The target is a bacterial DUF2087 domain-containing protein.

Target sequence: MSKINVDEFEKRLEALCLKKGGRGLPRKRQDQHILFKSIALILEPHRDYSESELNEVLKQWLAKIGQKIEIDHVTLRRHLVDEGYISRDRAGMLYKVNDAKMADLFEPETNAINPAKVIEKALKRKEQKKRQYLNRTKRN

Starting nanobody, numbered sequentially along the chain: QVQLVESGGGLVRTGGSLRLSCAASGSIINFAMVKWYRQAPGLQREWIATIRGSGEAYYASSVEGRFTGSRENEETVYLYLNNLEPEDTAVYYCEVLSSFNLETYWGQGTQVTVSS

Modelled complex:
């Protein structure tokens, strides 16, 4: 089974994050893994995170990247642990990135992607297209 | 508040080496990745390397085998430029992704000039 490459990752991340979806995570498991990878990419590798520190990163991800994904950060954290993107220590006190799942599913070059920039660029392209064809002076 | 400073550029002959550094001032001590770009006059900015917070590095094919990135500490990343050629002449920039607030920060750039 071929691993997800950079182009696939960027295209799917854009599609998942710029469109309204249903409640919770996307139905397709590959799409779920795209989202989980994008979270892992913004975490500092090898750093031990307290639960509160990790929760703040997840809230930032939801605010800036996953705005259209209707999920709370506690549920999202549980999925990341269950799917092996984040490991929790025996005491349940600290979390850290786990690279094994990502290495199985993604080409190594995907580790160089800044997912916040992917979304930022996609939003700029969408706004430029609207401006070119439609004058966006709206009043409600 | 947060400032990035690239340094280590300069004038060097073909075949020479330089060490660039990207250092943060202020509160960027937790970063997910540092990316290096270069821009020659009249050209678009070109990605050349990414160094993860772990020190793991990824390179564009144009520089792989000649350039080596490494993490010195939580605030400093180096890019070693070896076997330099005139085509490597450019302003070199670093971009940092903060894992804390997901903001990216750029430095002012450092000039590398490679003479024949």
């Amino acid at each position: 089974m071929s691993k997800i490459n950079v182009d696939e990752f960027e295209k799917r991340l854009e599609a998942l994050c710029l469109k309204k979806g249903g409640r919770g995570l996307p139905r397709k498991r590959q799409d779920q893994h795209i989202l989980f990878k994008s979270i892992a990419l913004i975490l500092e590798p090898h750093r031990d995170y307290s639960e509160s520190e990790l929760n703040e990163v997840l809230k930032q991800w939801l605010a800036k990247i996953g705005q259209k994904i209707e999920i709370d950060h506690v549920t999202l954290r549980r999925h990341l642990v269950d799917e092996g993107y984040i490991s929790r220590d025996r005491a349940g006190m600290l979390y850290k990135v786990n690279d094994a799942k990502m290495a199985d599913l993604f080409e190594p070059e995907t580790n160089a992607i800044n997912p916040a920039k992917v979304i930022e660029k996609a939003l700029k392209r969408k706004e430029q297209k609207k401006r070119q064809y439609l004058n966006r002076t709206k009043r409600n | 508040q947060v400032q990035l400073v690239e340094s280590g550029g300069g004038l060097v002959r073909t075949g020479g080496s330089l060490r660039l550094s990207c250092a943060a001032s202020g509160s960027i001590i937790n970063f997910a990745m540092v990316k290096w770009y270069r821009q020659a006059p009249g050209l678009q900015r070109e990605w050349i390397a990414t160094i993860r917070g772990s020190g793991e590095a990824y390179y564009a094919s144009s520089v792989e085998g000649r350039f080596t990135g490494s993490r010195e500490n939580e605030e400093t990343v180096y890019l070693y430029l070896n076997n330099l050629e005139p085509e490597d002449t450019a302003v070199y920039y670093c971009e940092v992704l903060s894992s804390f607030n997901l903001e990216t920060y750029w430095g002012q750039g450092t000039q590398v000039t490679v003479s024949s």

All structures and binding outcomes described here are predictions, with no experimental measurements behind them.

The first trial changes binder asparagine 30 to arginine in CDR1, glycine 53 to serine in CDR2 and glutamate 103 to aspartate in CDR3. Predicted binding is much weaker, so the starting design remains the current lead. There, Asn30 hydrogen-bonds to target Arg47, Gly53 grazes target Pro45, and Glu103 forms a salt bridge with target Lys64. The variant cannot be placed reliably on the target, leaving the cause unresolved.

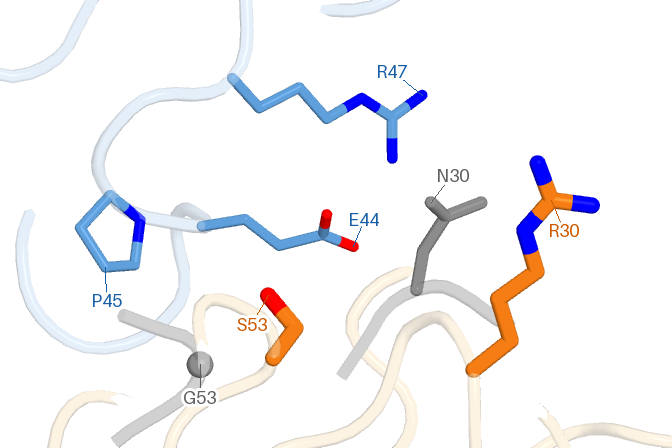
Glycine 53 to serine and asparagine 30 to arginine near target Glu44, Pro45 and Arg47, with old side chains gray, new ones orange and target residues blue. In every panel, a dashed line is a polar contact in that particular model; a bond that most other predictions lack is treated as absent in the text.

The second trial combines asparagine 30 to arginine with two CDR3 substitutions, phenylalanine 100 to glutamate and threonine 104 to isoleucine. The set is expected to hurt and is dropped. Ile104 rests against target Ala116 and Lys117, and Glu100 remains marginal, but Arg30 finds no steady partner. Although binder Phe31 gains contact with target Glu44, links from binder Ala32, Arg71 and Asn101 disappear, which may outweigh the gains.

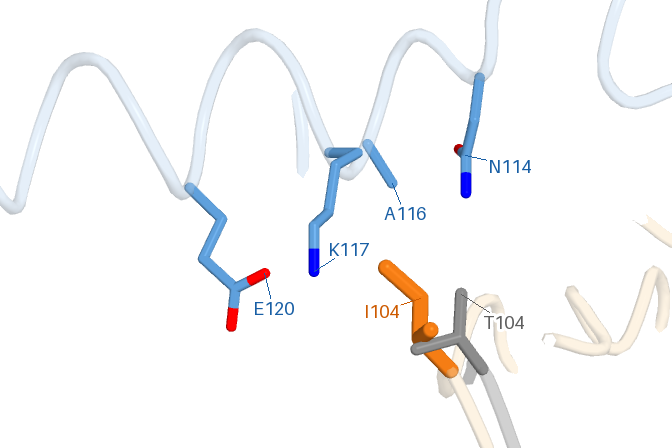
Threonine 104 to isoleucine near target Asn114, Ala116 and Lys117.

The third trial changes phenylalanine 31 to arginine in CDR1, with serine 99 to leucine and asparagine 101 to methionine in CDR3. It is predicted to diminish binding sharply and is discarded. In the current lead, Phe31 and Ser99 only skim the region around target Glu44, while Asn101 bonds through its backbone to target Lys64. No dependable complex emerges, and these contacts do not explain so large a loss.

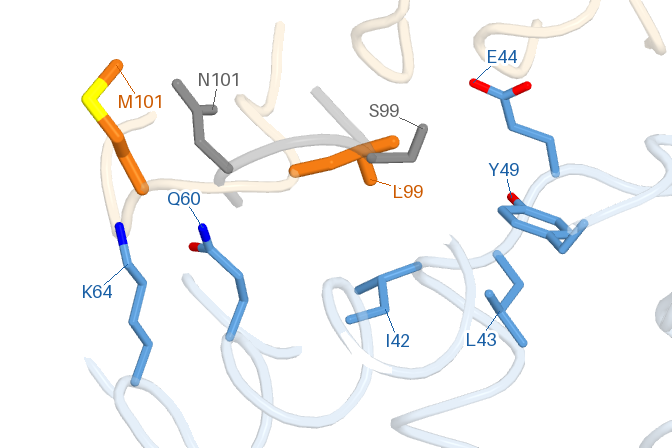
Serine 99 to leucine and asparagine 101 to methionine near target Glu44, Gln60 and Lys64.

The fourth trial takes asparagine 30 to isoleucine, serine 54 to glycine and leucine 97 to tyrosine. It is predicted to be strongly deleterious, and the current lead stands. Isoleucine cannot reproduce a side-chain hydrogen bond to target Arg47, glycine removes the CDR2 side chain beside target Pro45, and tyrosine adds bulk where CDR3 meets target Asn114. Any could contribute, as the variant's position is uncertain.

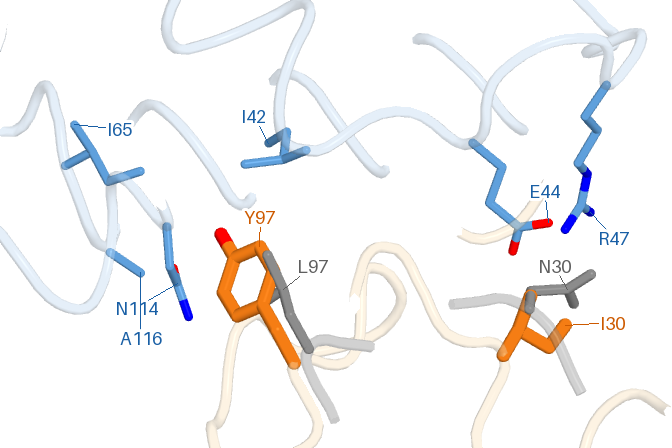
Leucine 97 to tyrosine and asparagine 30 to isoleucine near target Ile42, Arg47 and Asn114.

The fifth trial changes only leucine 102 to phenylalanine in CDR3. Predicted binding is far weaker, so leucine stays. Leu102 nestles among the target's helical residues Ile42, Gln60 and Lys64, and the variant has no credible bound arrangement. The site probably fits leucine's branched shape too closely to accept a larger, rigid ring.

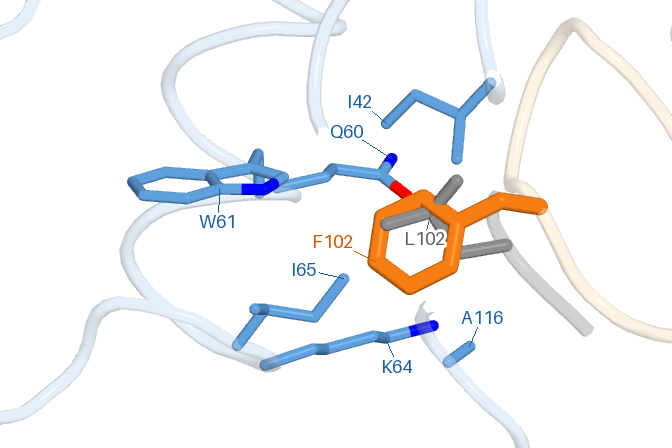
Leucine 102 to phenylalanine near target Ile42, Gln60, Trp61 and Lys64.

The sixth trial combines asparagine 30 to arginine, alanine 32 to leucine, glycine 53 to serine and glutamate 103 to aspartate. It is predicted to boost binding and becomes the current lead. In CDR1, Ala32 reached only target Ile42, whereas Leu32 also covers Leu43 and Glu44. Arg30 forms a salt bridge with target Glu44, despite the nearby positive charge of target Arg47, while binder Arg71 loses its own. Asp103 preserves the pairing with target Lys64, and Ser53 remains peripheral.

This variant differs from that of the first trial only by Leu32, so leucine accounts for the reversal in this background. Its larger nonpolar surface plausibly anchors CDR1 and positions Arg30.

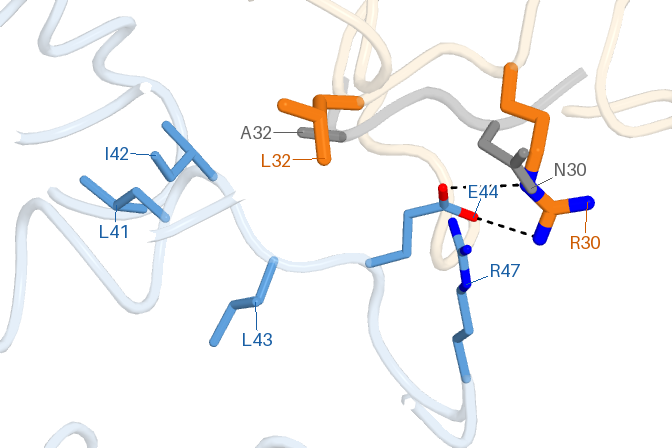
Alanine 32 to leucine and asparagine 30 to arginine near target Ile42, Leu43, Glu44 and Arg47.

The seventh trial changes alanine 57 to valine, serine 99 to alanine and threonine 104 to isoleucine. The combination is expected to help, and all three enter the current lead. Val57 in CDR2 makes no lasting contact, and Ala99 gives up a hydrogen bond to target Glu44. Ile104 replaces threonine's glancing contact with packing against target Ala116 and Lys117. An aliphatic side chain suits alanine's methyl group and lysine's hydrocarbon stem, making this a plausible source of the gain, though it is not isolated.

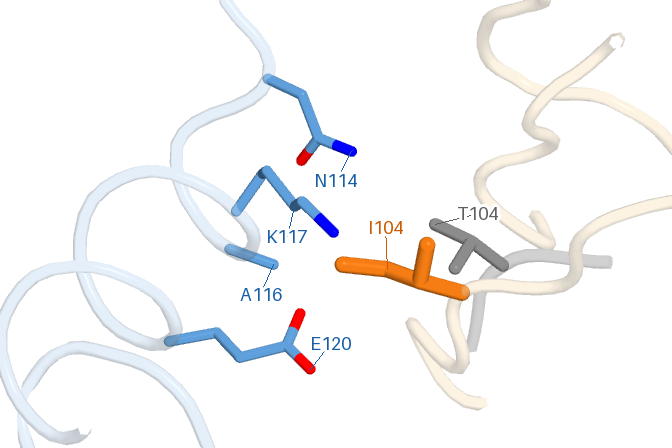
Threonine 104 to isoleucine beside target Ala116, Lys117 and Glu120.

The eighth trial, serine 53 to asparagine, is predicted to be roughly neutral and is not adopted. The longer side chain makes fuller contact with target Glu44, and binder Arg52 settles against target Asn111. However, binder Asn101 loses its backbone hydrogen bond to target Lys64, so the changes may cancel.

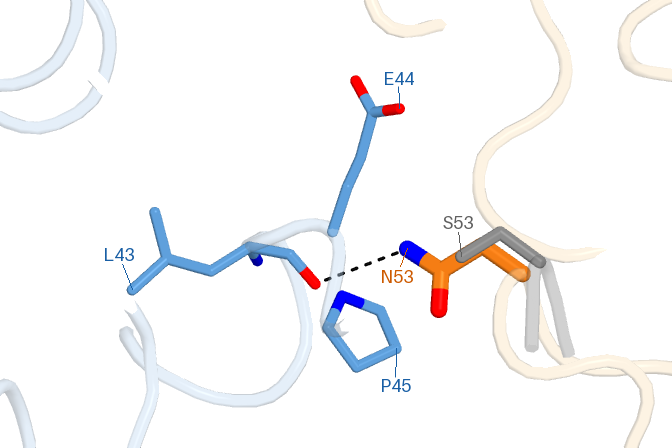
Serine 53 to asparagine near target Leu43, Glu44 and Pro45.

The ninth trial takes serine 53 to asparagine, serine 54 to leucine, aspartate 103 to tryptophan and isoleucine 104 to histidine. Predicted binding is much weaker, and the set is rejected. No binding mode is resolved. Tryptophan cannot keep the salt bridge to target Lys64, histidine brings polarity beside target Ala116, and leucine may crowd target Pro45. These are likelier causes than Asn53, which is tolerated alone.

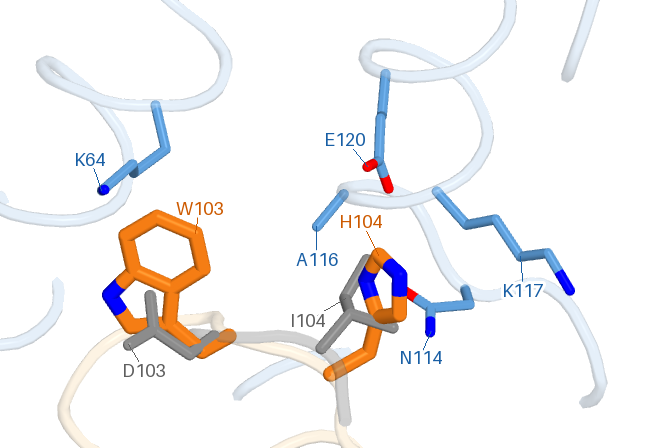
Isoleucine 104 to histidine and aspartate 103 to tryptophan near target Lys64, Ala116 and Lys117.

The tenth trial changes leucine 32 to arginine, leucine 97 to methionine and leucine 102 to valine. It is expected to hurt severely and is set aside. Arg32 hydrogen-bonds to the backbone of target Ile42 but loses leucine's contact with Glu44, while Met97 extends to target Ile42. The shorter Val102 no longer reaches target Gln60, and neighboring binder Asn101 loses its backbone bond. The new contacts apparently cannot compensate for the lost fit.

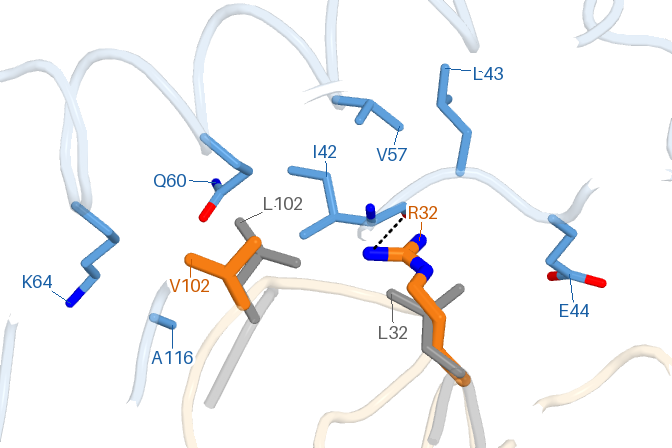
Leucine 102 to valine and leucine 32 to arginine near target Ile42, Glu44, Gln60 and Lys64.

The eleventh trial changes methionine 33 to leucine, tyrosine 58 to aspartate and leucine 97 to valine, one in each CDR. It is predicted to diminish binding greatly, leaving the current lead in place. The original side chains together cover target Asn111 through Asn114, with Tyr58 also hydrogen-bonding to Asn111. The variant has no well-defined placement, perhaps because shorter side chains cannot span this stretch.

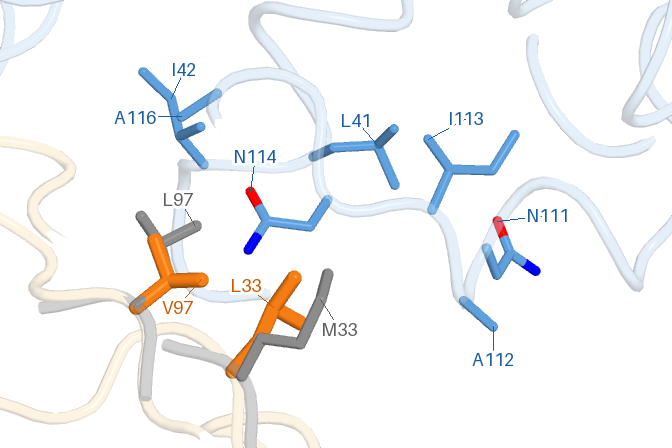
Methionine 33 to leucine and leucine 97 to valine near target Ala112, Ile113 and Asn114.

The twelfth trial combines serine 53 to alanine, tyrosine 58 to asparagine, leucine 102 to methionine and isoleucine 104 to tyrosine. It is predicted to be highly deleterious, and none is kept. The substitutions remove the ring lying over target Asn111 and Ala112 and reshape the CDR3 side chains facing target Ile42 and Ala116. Without a trustworthy complex, their effects cannot be separated.

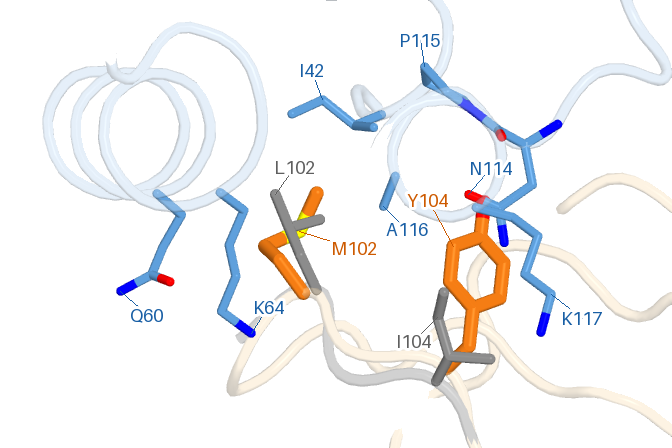
Leucine 102 to methionine and isoleucine 104 to tyrosine, overlaid on the current lead's pose near target Ile42, Lys64 and Ala116.

The thirteenth trial changes glutamate 95 to aspartate, leucine 97 to aspartate and leucine 102 to isoleucine, all in CDR3. Predicted binding is far weaker, and the current lead is retained. The bound geometry is uncertain, but Asp95 may fall short of target Lys117, the salt-bridge partner of Glu95. Asp97 puts charge where leucine lay against target Asn114, and Ile102 alters the branching beside target Ile42.

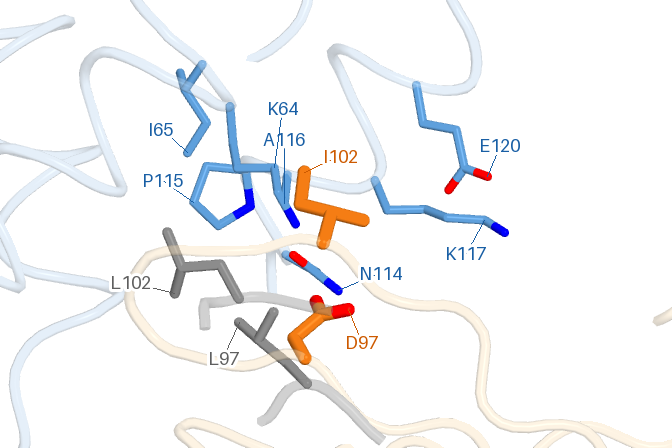
Leucine 102 to isoleucine and leucine 97 to aspartate, overlaid on the current lead's pose near target Lys64, Asn114 and Ala116.

The fourteenth trial, phenylalanine 100 to glutamate, is predicted to be beneficial and joins the current lead. Phe100 only brushes target Gln60, whereas Glu100 hydrogen-bonds to it through the binder backbone. The side chain's role is therefore probably indirect: replacing a little-used aromatic ring with a water-compatible group may let the loop settle. Its presence in the second trial shows how a combination can conceal a useful substitution.

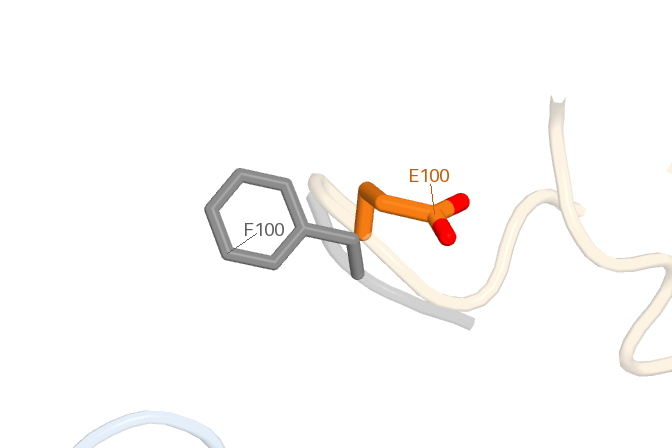
Phenylalanine 100 to glutamate, with no target residue close enough to be drawn.

The fifteenth trial takes isoleucine 28 to threonine, valine 57 to isoleucine and isoleucine 104 to threonine. It is expected to hurt and is not carried forward. Binder positions 28 and 57 have no persistent target contact before or after. Thr104 gains a hydrogen bond to target Asn114 but loses Ala116, and binder Glu95 loses its salt bridge to target Lys117. This supports a preference for nonpolar packing at position 104, again without isolating it.

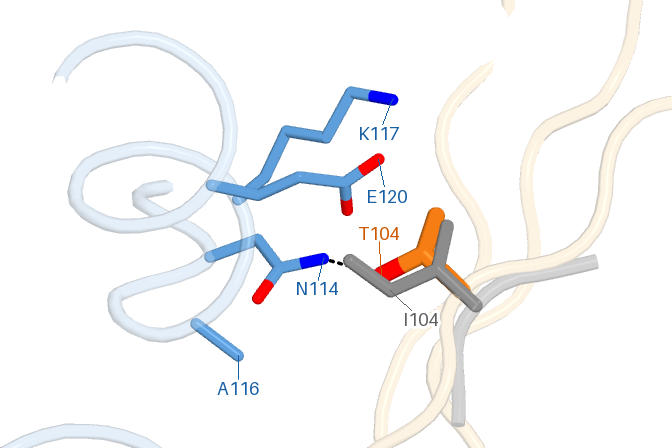
Isoleucine 104 to threonine near target Asn114, Ala116 and Lys117.

The sixteenth trial changes threonine 50 to phenylalanine in CDR2. Predicted binding is essentially unchanged, and threonine stays. The ring extends contact from target Ala112 to Ile113, and binder Met33 gains target Leu41 and Pro115. Meanwhile, binder Lys35 and Arg52 lose hydrogen bonds to the target backbone at Ala112 and Asn111, respectively, suggesting an even trade of polar bonds for packing.

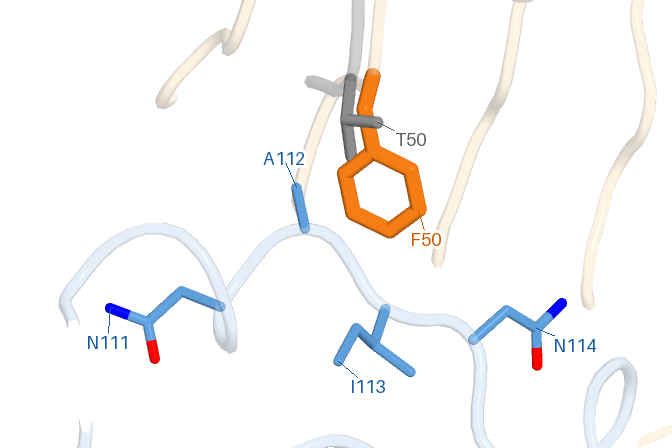
Threonine 50 to phenylalanine near target Asn111, Ala112 and Ile113.

The seventeenth trial combines isoleucine 29 to threonine, leucine 32 to proline and arginine 52 to lysine. It is predicted to diminish binding markedly and is discarded. No convincing complex results. Binder Ile29 has no regular target partner, but proline could distort CDR1 where Leu32 meets target Ile42 and Glu44. Lysine also lacks the branched head with which Arg52 probably bridges the backbones of target Leu41 and Asn111.

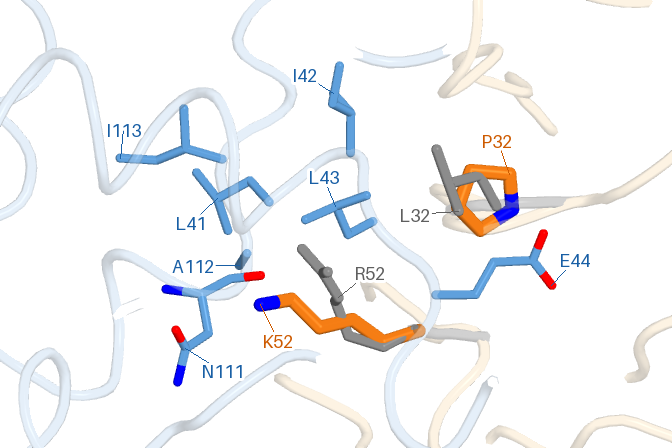
Arginine 52 to lysine and leucine 32 to proline, overlaid on the current lead's pose near target Leu41, Ile42 and Asn111.

The eighteenth trial, glutamate 95 to glutamine, is predicted to be strongly deleterious, so glutamate is kept. Glu95 lies against target Lys117 and forms a salt bridge with it. Glutamine is similar in size but uncharged, and the variant cannot be positioned reliably, which suggests that the charge itself matters.

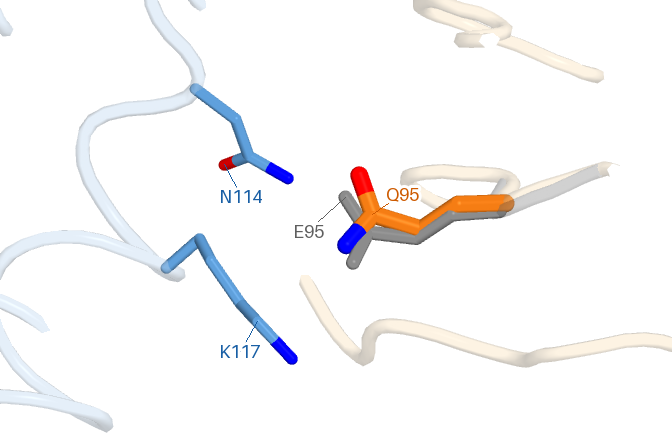
Glutamate 95 to glutamine, overlaid on the current lead's pose near target Asn114 and Lys117.

The best design overall comes from the fourteenth trial, and its predicted binding is much stronger than that of the start. It carries Arg30, Leu32, Ser53, Val57, Ala99, Glu100, Asp103 and Ile104, and its interface is modelled with confidence.

Final sequence: QVQLVESGGGLVRTGGSLRLSCAASGSIIRFLMVKWYRQAPGLQREWIATIRSSGEVYYASSVEGRFTGSRENEETVYLYLNNLEPEDTAVYYCEVLSAENLDIYWGQGTQVTVSS

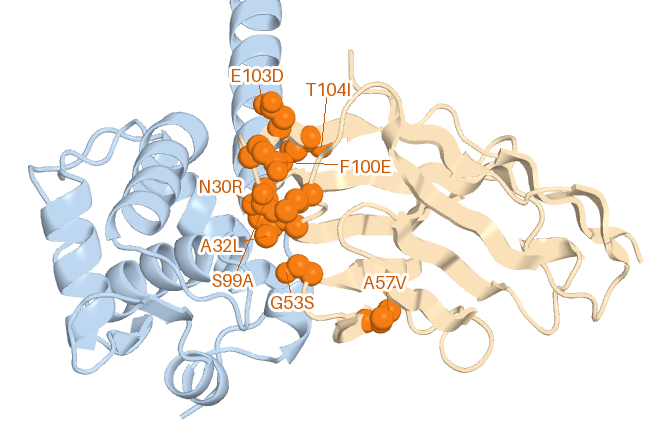
The final complex, with the target pale blue, the binder pale orange and side chains that differ from the start as orange spheres.

Against this target, the predictions favor closely fitted aliphatic side chains: binder Leu32 and Leu102 around target Ile42, and probably Ile104 against target Ala116 and Lys117. They also favor complementary charges, most clearly binder Glu95 opposite target Lys117, along with an acid at position 103 for target Lys64. Binder Arg30 pairs with target Glu44 when Leu32 is present, and glutamate is preferred to phenylalanine at position 100. Binder Met33, Arg52, Tyr58 and Leu97 hold target Asn111 through Asn114 and appear worth preserving, although they are altered only in combinations.

The clearest changes to avoid are neutralizing Glu95 and placing phenylalanine at position 102. Variants with other replacements for Leu102, or with arginine or proline at position 32, also fare poorly, though other substitutions accompany them. Extra contact at binder positions 50 and 53 brings no predicted gain when existing hydrogen bonds are lost in exchange.